Side-chain swaps in a minibinder against a trigger factor C-terminal domain-containing protein

The surface covered by the binder was mostly helical, with a short strand and adjoining loops at one edge, and it mixed aromatic and aliphatic patches with charged side chains. It belonged to a trigger factor C-terminal domain-containing protein from a marine sediment metagenome, and the sequence used may be one domain of that protein. All structures and binding effects described here were predicted by computation, and none was measured.

Target sequence: MTLIVNGEKIEDSIIQQEAERLRPSYEQAFKDMDPKEREAQLLDWSRENVIERVLINQEAKKNDDPIPEAPRARPESSCESSAH

Starting binder, 94 residues: MSDDDEEMYAYESTFKDRVKRRKKMFQSFLKLIDSGKFSSKEKEEMRTLGEEVIEMLDRIEELLDSGSISKSELYTEMSKMLAYFDFFFSRLAQ

The binder lay against the target mainly through its first and third helices, while a loop near its N terminus ran along the target's strand. In each round a script made one swap in the binder, and the variant was compared with the best design so far.

Round 1 introduced Phe85Tyr, and computed binding went up. In the binder's third helix, Phe85 had rested against target Trp45 and Asn49, whereas the tyrosine, with its added hydroxyl, only grazed target Asn49 and Glu52. Elsewhere, binder Arg21 gained a salt bridge to target Asp44 and binder Leu82 reached target Arg53, while binder Asp86 lost its bridge to Arg53. The tyrosine's own contacts did not explain the gain, which may have come from these surrounding adjustments. Tyr85 was carried forward.

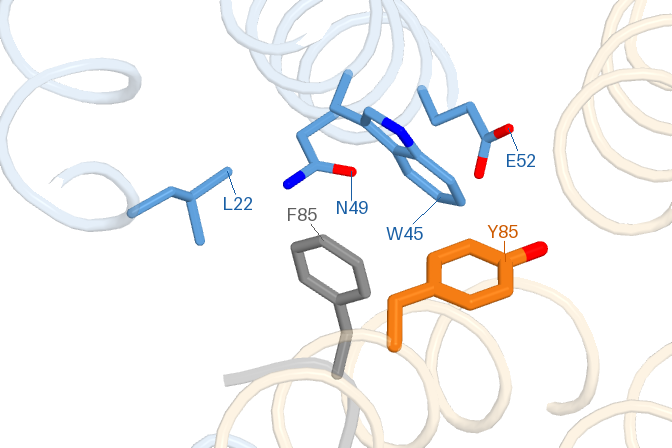
Phe85Tyr with target Leu22, Trp45, Asn49 and Glu52; in the close-ups the old side chain is gray, the new one orange and the target's residues blue. Only one of the repeated predictions is pictured each time, with dashes for its possible hydrogen bonds; the text follows the consensus of the predictions, so the two can differ.

Asp86Glu, in round 2, was predicted to destabilize the complex strongly. Asp86, also in the third helix, had formed a salt bridge with target Arg21, although it sat near the like charge of target Glu18. Glutamate kept the negative charge but, being one methylene longer, paired with target Arg53 instead. The change of partner may have been the cost in this model, and the swap was not kept.

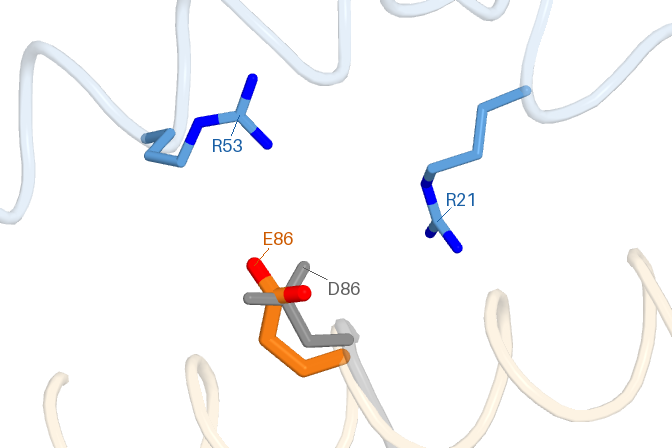
Asp86Glu with target Arg21 and Arg53, the old binder laid onto the new pose.

With Lys71Val in round 3, computed binding went down. The lysine, early in the third helix, had made only light contact with target Glu59. Valine packed against both Glu59 and Asn63, so closer contact did not mean a better design. Removing a positive charge near the glutamate, or placing a β-branched residue in a helix, could have outweighed the packing. Lys71 stayed.

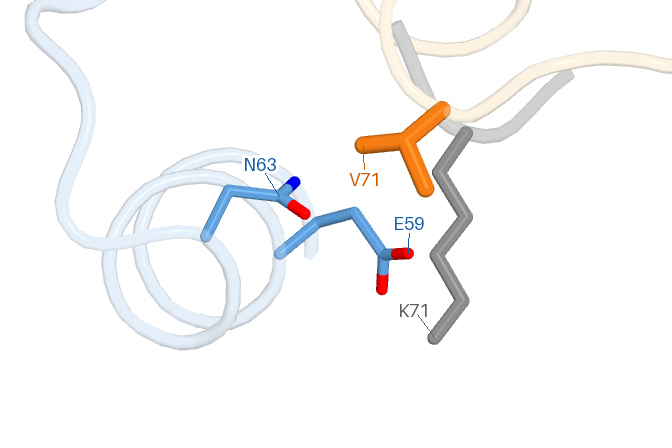
Lys71Val with target Glu59 and Asn63, the old binder laid onto the new pose.

Round 4 tested Arg21Tyr, which sent computed binding sharply down. From the binder's first helix, Arg21 had formed salt bridges with target Asp44 and Glu48 and had also lain against Glu48. The variant could not be placed on the target with confidence, so its contacts were unknown. A neutral ring cannot make salt bridges, which suggested that this acidic patch needed a positive partner. The arginine was retained.

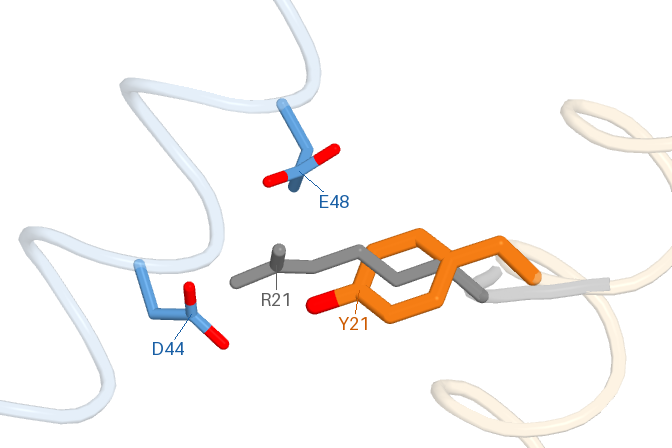
Arg21Tyr with target Asp44 and Glu48.

In round 5, Tyr75Leu was predicted to stabilize the complex. Tyr75, in the third helix, had packed against target Ile56 and Ala60. Leucine preserved both contacts and added target Glu59, and the nearby binder Lys71 gained a hydrogen bond to the Glu59 backbone. A smaller aliphatic side chain may have let the helices settle together more snugly. The variant carrying Tyr85 and Leu75 became the best design so far.

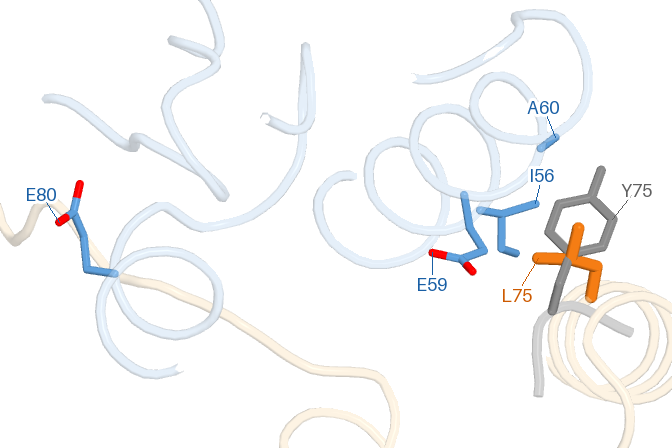
Tyr75Leu with target Ile56, Glu59, Ala60 and Glu80.

Ser72Lys left computed binding essentially unchanged in round 6. Although this third-helix position was next to binder Lys71, neither serine nor lysine made a lasting contact with the target. The added charge apparently found no partner, and Ser72 remained.

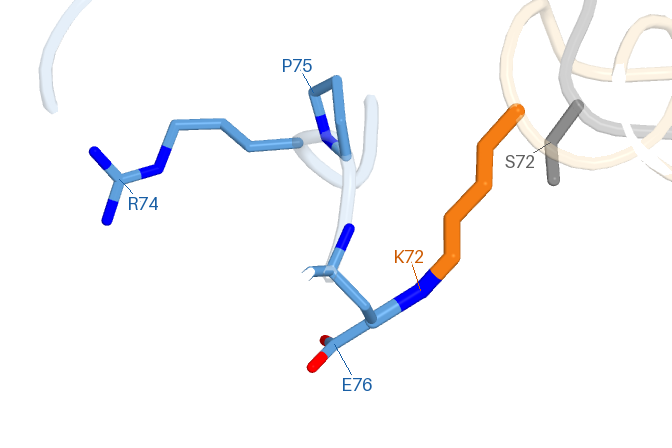
Ser72Lys with target Arg74, Pro75 and Glu76.

Round 7 brought Leu82Val and a large drop in computed binding. From the middle of the third helix, Leu82 had packed against target Asn49, Glu52 and Arg53, of which the shorter valine reached only Arg53. Binder Ser13 also lost contact with target Leu55, and a renewed salt bridge from binder Asp86 to Arg53 did not compensate. Leucine's reach seemed necessary to fill the space against this target helix, and it was kept.

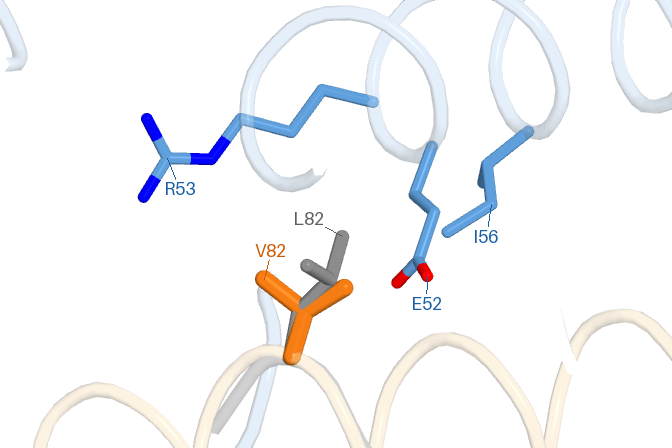
Leu82Val with target Glu52, Arg53 and Ile56, the old binder laid onto the new pose.

Glu12His, in round 8, was predicted neither to stabilize nor to destabilize the complex appreciably. In the binder's N-terminal loop, the old and new side chains alike only brushed target Asn6, so the negative charge probably contributed little. Binder Arg22 lost its packing against target Trp45 without evident cost. The swap was not adopted.

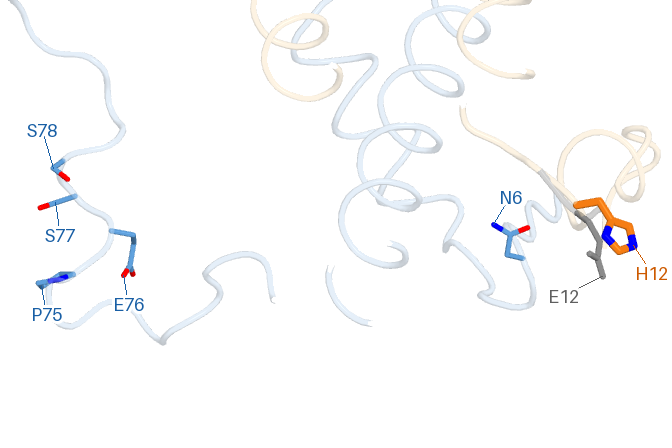
Glu12His with target Asn6, Pro75, Glu76, Ser77 and Ser78.

Round 9 made the swap Phe89His, and computed binding fell steeply. Near the end of the third helix, Phe89 had nestled among target Leu22, Tyr26 and Trp45, with a backbone hydrogen bond to target Ser25. Histidine held on to Leu22 and the hydrogen bond but lost the aromatic neighbors. More distant contacts also disappeared, including that of binder Met25 with target Asp44. The polar imidazole was probably a poor match for this hydrophobic pocket, and Phe89 stayed.

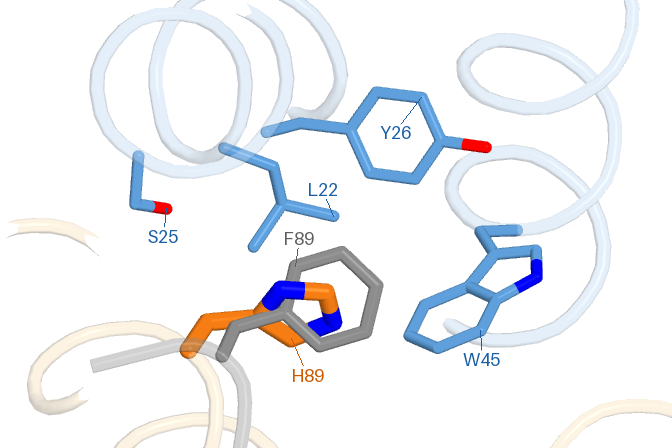
Phe89His with target Leu22, Ser25, Tyr26 and Trp45.

Phe89Leu, in round 10, kept computed binding about level. Leucine packed against target Leu22, Ser25 and Tyr26, giving up the Trp45 contact and the hydrogen bond to Ser25, while binder Tyr11 and Ser13 lost their hydrogen bonds to target Asn6. Set beside histidine, this suggested that nonpolar character mattered more at position 89 than an aromatic ring. With no gain, the swap was not carried forward.

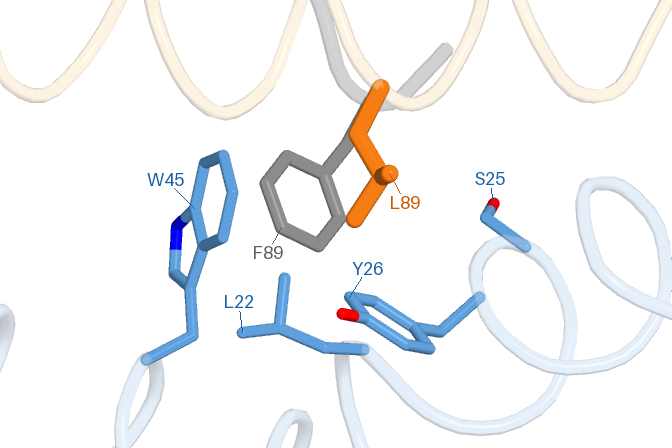
Phe89Leu with target Leu22, Ser25, Tyr26 and Trp45.

In round 11, Asp86Ser was predicted to destabilize the complex. The salt bridge to target Arg21 vanished, and the short, neutral serine made only glancing contact with target Glu18, Leu22 and Asn49. Binder Arg21 also lost its bridge to target Asp44. As in round 2, a decline accompanied the loss of the pairing with target Arg21, pointing to that interaction as a useful one. Asp86 was retained.

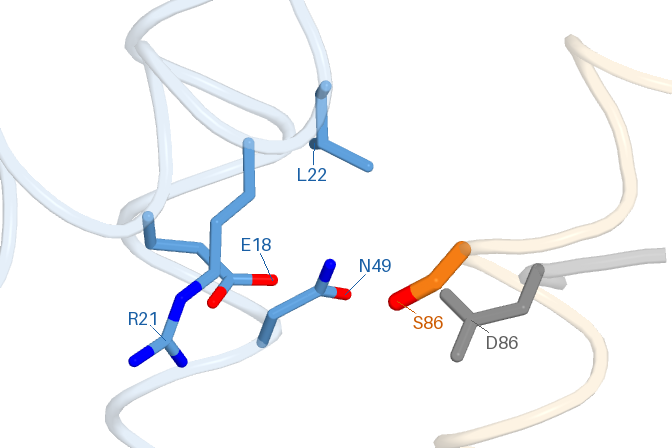
Asp86Ser with target Glu18, Arg21, Leu22 and Asn49.

Phe89Trp, the swap of round 12, lowered computed binding greatly. Tryptophan reproduced the phenylalanine's packing against target Leu22, Tyr26 and Trp45 and its backbone hydrogen bond to Ser25, so the local contacts did not account for the result. Elsewhere, binder Ser13, Arg21 and Phe29 lost their links to target Leu55, Asp44 and Tyr26, respectively. The larger indole may have shifted the binder, which would imply that the pocket limited size as well as polarity. The swap was discarded.

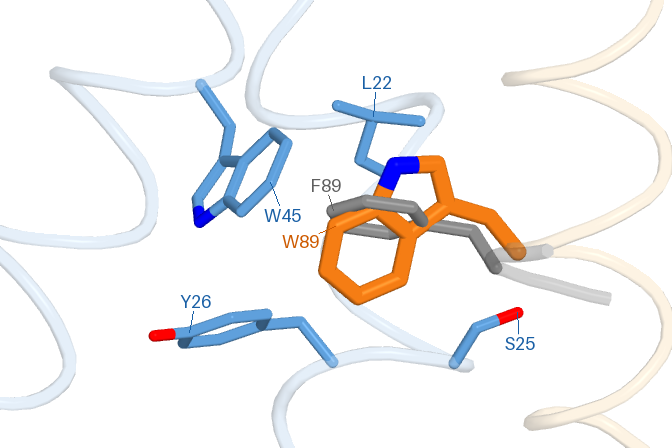
Phe89Trp with target Leu22, Ser25, Tyr26 and Trp45.

Round 13 tested Tyr11Lys, with little change in computed binding. In the N-terminal loop, Tyr11 had formed a backbone-to-backbone hydrogen bond with target Asn6, whereas lysine only skimmed target Ile4, Asn6 and Gly7. This edge of the interface appeared to tolerate both a looser contact and a very different side chain. Tyr11 remained.

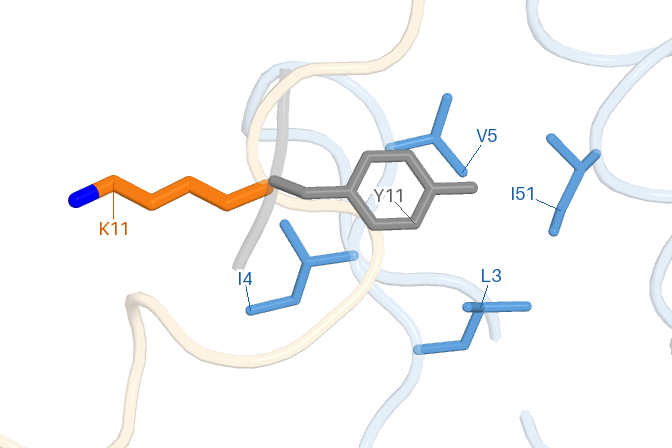
Tyr11Lys with target Leu3, Ile4, Val5 and Ile51.

Phe15Leu, in round 14, was predicted to destabilize the complex severely. From the first helix, the phenylalanine ring had spanned target Leu55, Ile56 and Glu59, but leucine made only faint contact with Leu55. Binder Arg18 and Leu82 stopped packing against target Glu52, and a new hydrogen bond from binder Tyr85 to Glu52 did not make up the loss. Unlike position 89, this site seemed to need the ring's breadth and reach, and Phe15 was kept.

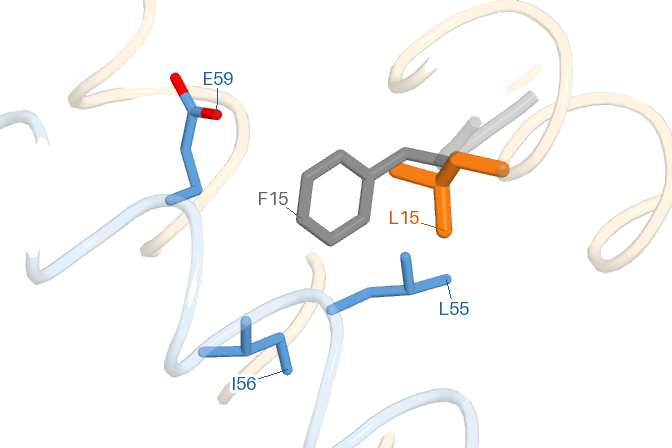
Phe15Leu with target Leu55, Ile56 and Glu59.

Glu12Gly produced no clear shift in computed binding in round 15. Glycine, like glutamate, stayed at the fringe of target Asn6, and no other contact changed. Together with the histidine variant, this indicated that the side chain at this loop position mattered little. Glu12 was left in place.

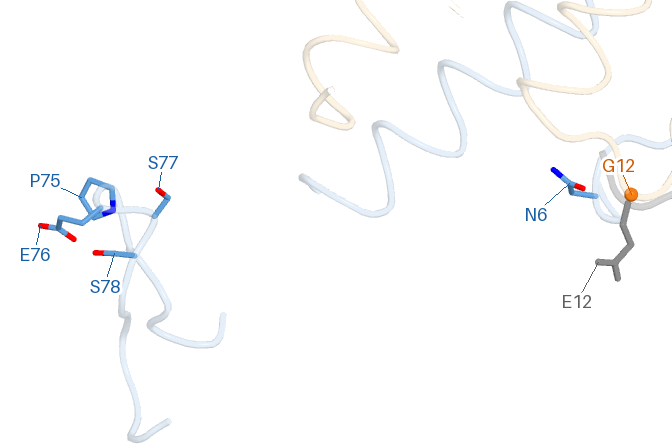
Glu12Gly with target Asn6, Pro75, Glu76, Ser77 and Ser78.

Round 16 returned to Asp86Glu, now in a binder containing Leu75, and computed binding went up. This time glutamate preserved the salt bridge to target Arg21. In the loop after the first helix, binder Ser39 gained a backbone-to-backbone hydrogen bond with target Ala29, packing against Lys31 and a hydrogen bond to Asp32, although binder Phe29 lost contact with target Tyr26 and Trp45. The starting point differed from that of round 2 only at position 75, and the contacts did not show how so distant a residue could reverse the result. Keeping the bridge to target Arg21 was plausibly important, with the new loop contacts perhaps supplying the gain. Glu86 joined Tyr85 and Leu75 in the best design so far.

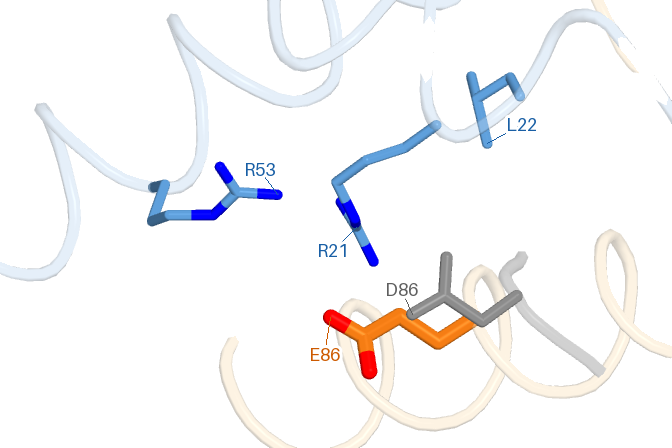
Asp86Glu with target Arg21, Leu22 and Arg53.

With Leu92Glu in round 17, computed binding went far down. At the end of the third helix, Leu92 had covered target Tyr26 and Ala29, while glutamate made only marginal contact with target Ser25. Binder Phe38 also left target Phe30, and binder Ser39 lost its hold on target Ala29 and Lys31. A carboxylate was probably unsuited to this nonpolar patch, and its withdrawal may have loosened the neighboring loop. Leu92 stayed.

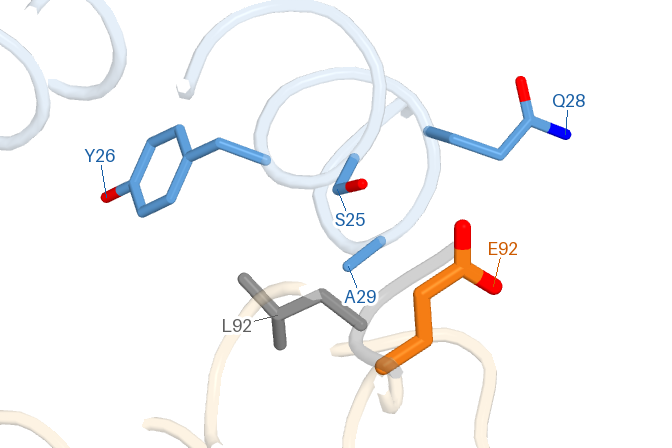
Leu92Glu with target Ser25, Tyr26, Gln28 and Ala29.

Met25Phe, in round 18, was predicted to destabilize the complex substantially. Both side chains packed from the first helix against target Asp44, Trp45 and Glu48, so the identity of their partners offered no explanation. Binder Phe29 regained target Trp45, but binder Phe38 and Ser39 lost contact with target Ala29, and Ser39 also left Lys31. A rigid ring in place of the flexible methionine may have displaced this end of the binder. The swap was not kept.

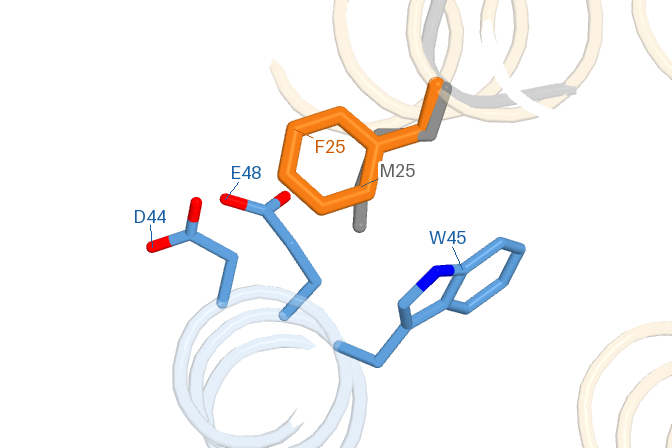
Met25Phe with target Asp44, Trp45 and Glu48, the old binder laid onto the new pose.

The best design overall was that of round 16, carrying Tyr75Leu/Phe85Tyr/Asp86Glu. Its computed binding was far above that of the starting binder, and its interface was predicted with confidence.

Final binder: MSDDDEEMYAYESTFKDRVKRRKKMFQSFLKLIDSGKFSSKEKEEMRTLGEEVIEMLDRIEELLDSGSISKSELLTEMSKMLAYYEFFFSRLAQ

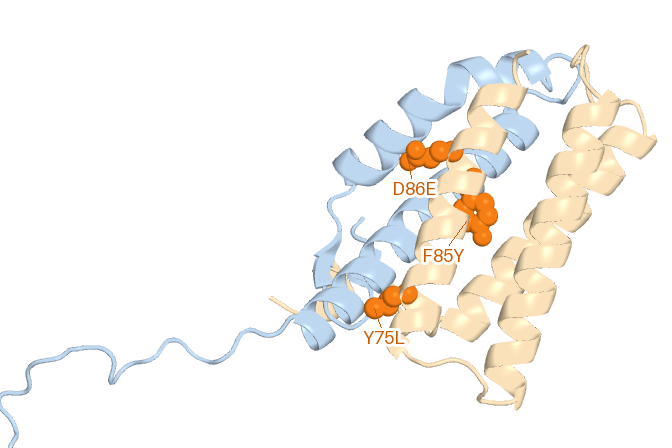
The whole final complex, with the target pale blue, the binder pale orange and the side chains that differ from the start shown as orange spheres.

Taken together, the predictions favored nonpolar side chains of well-matched size along the target's helices. These were binder Phe15 across target Leu55, Ile56 and Glu59, Leu75 against Ile56 and Ala60, Leu82 beside Arg53, and a flexible Met25 over Trp45. Near target Leu22 and Tyr26, they favored phenylalanine or leucine at binder position 89 and leucine at 92. Tyrosine was preferred to phenylalanine at 85, for reasons its contacts left unclear.

The predictions also favored complementary charges: arginine at binder position 21 facing target Glu48, and an acid at 86 paired with target Arg21, where glutamate helped only in the binder containing Leu75. Binder Arg18 and Arg22 bridged to target Glu48 and Glu52 but were never varied, and positions 11, 12 and 72 tolerated the swaps tried. The changes to avoid, according to the models, were shortening the side chain at 15 or 82, a bulkier ring at 25 or 89, a polar residue at 89 or 92, and removal of the charge at 21, 71 or 86.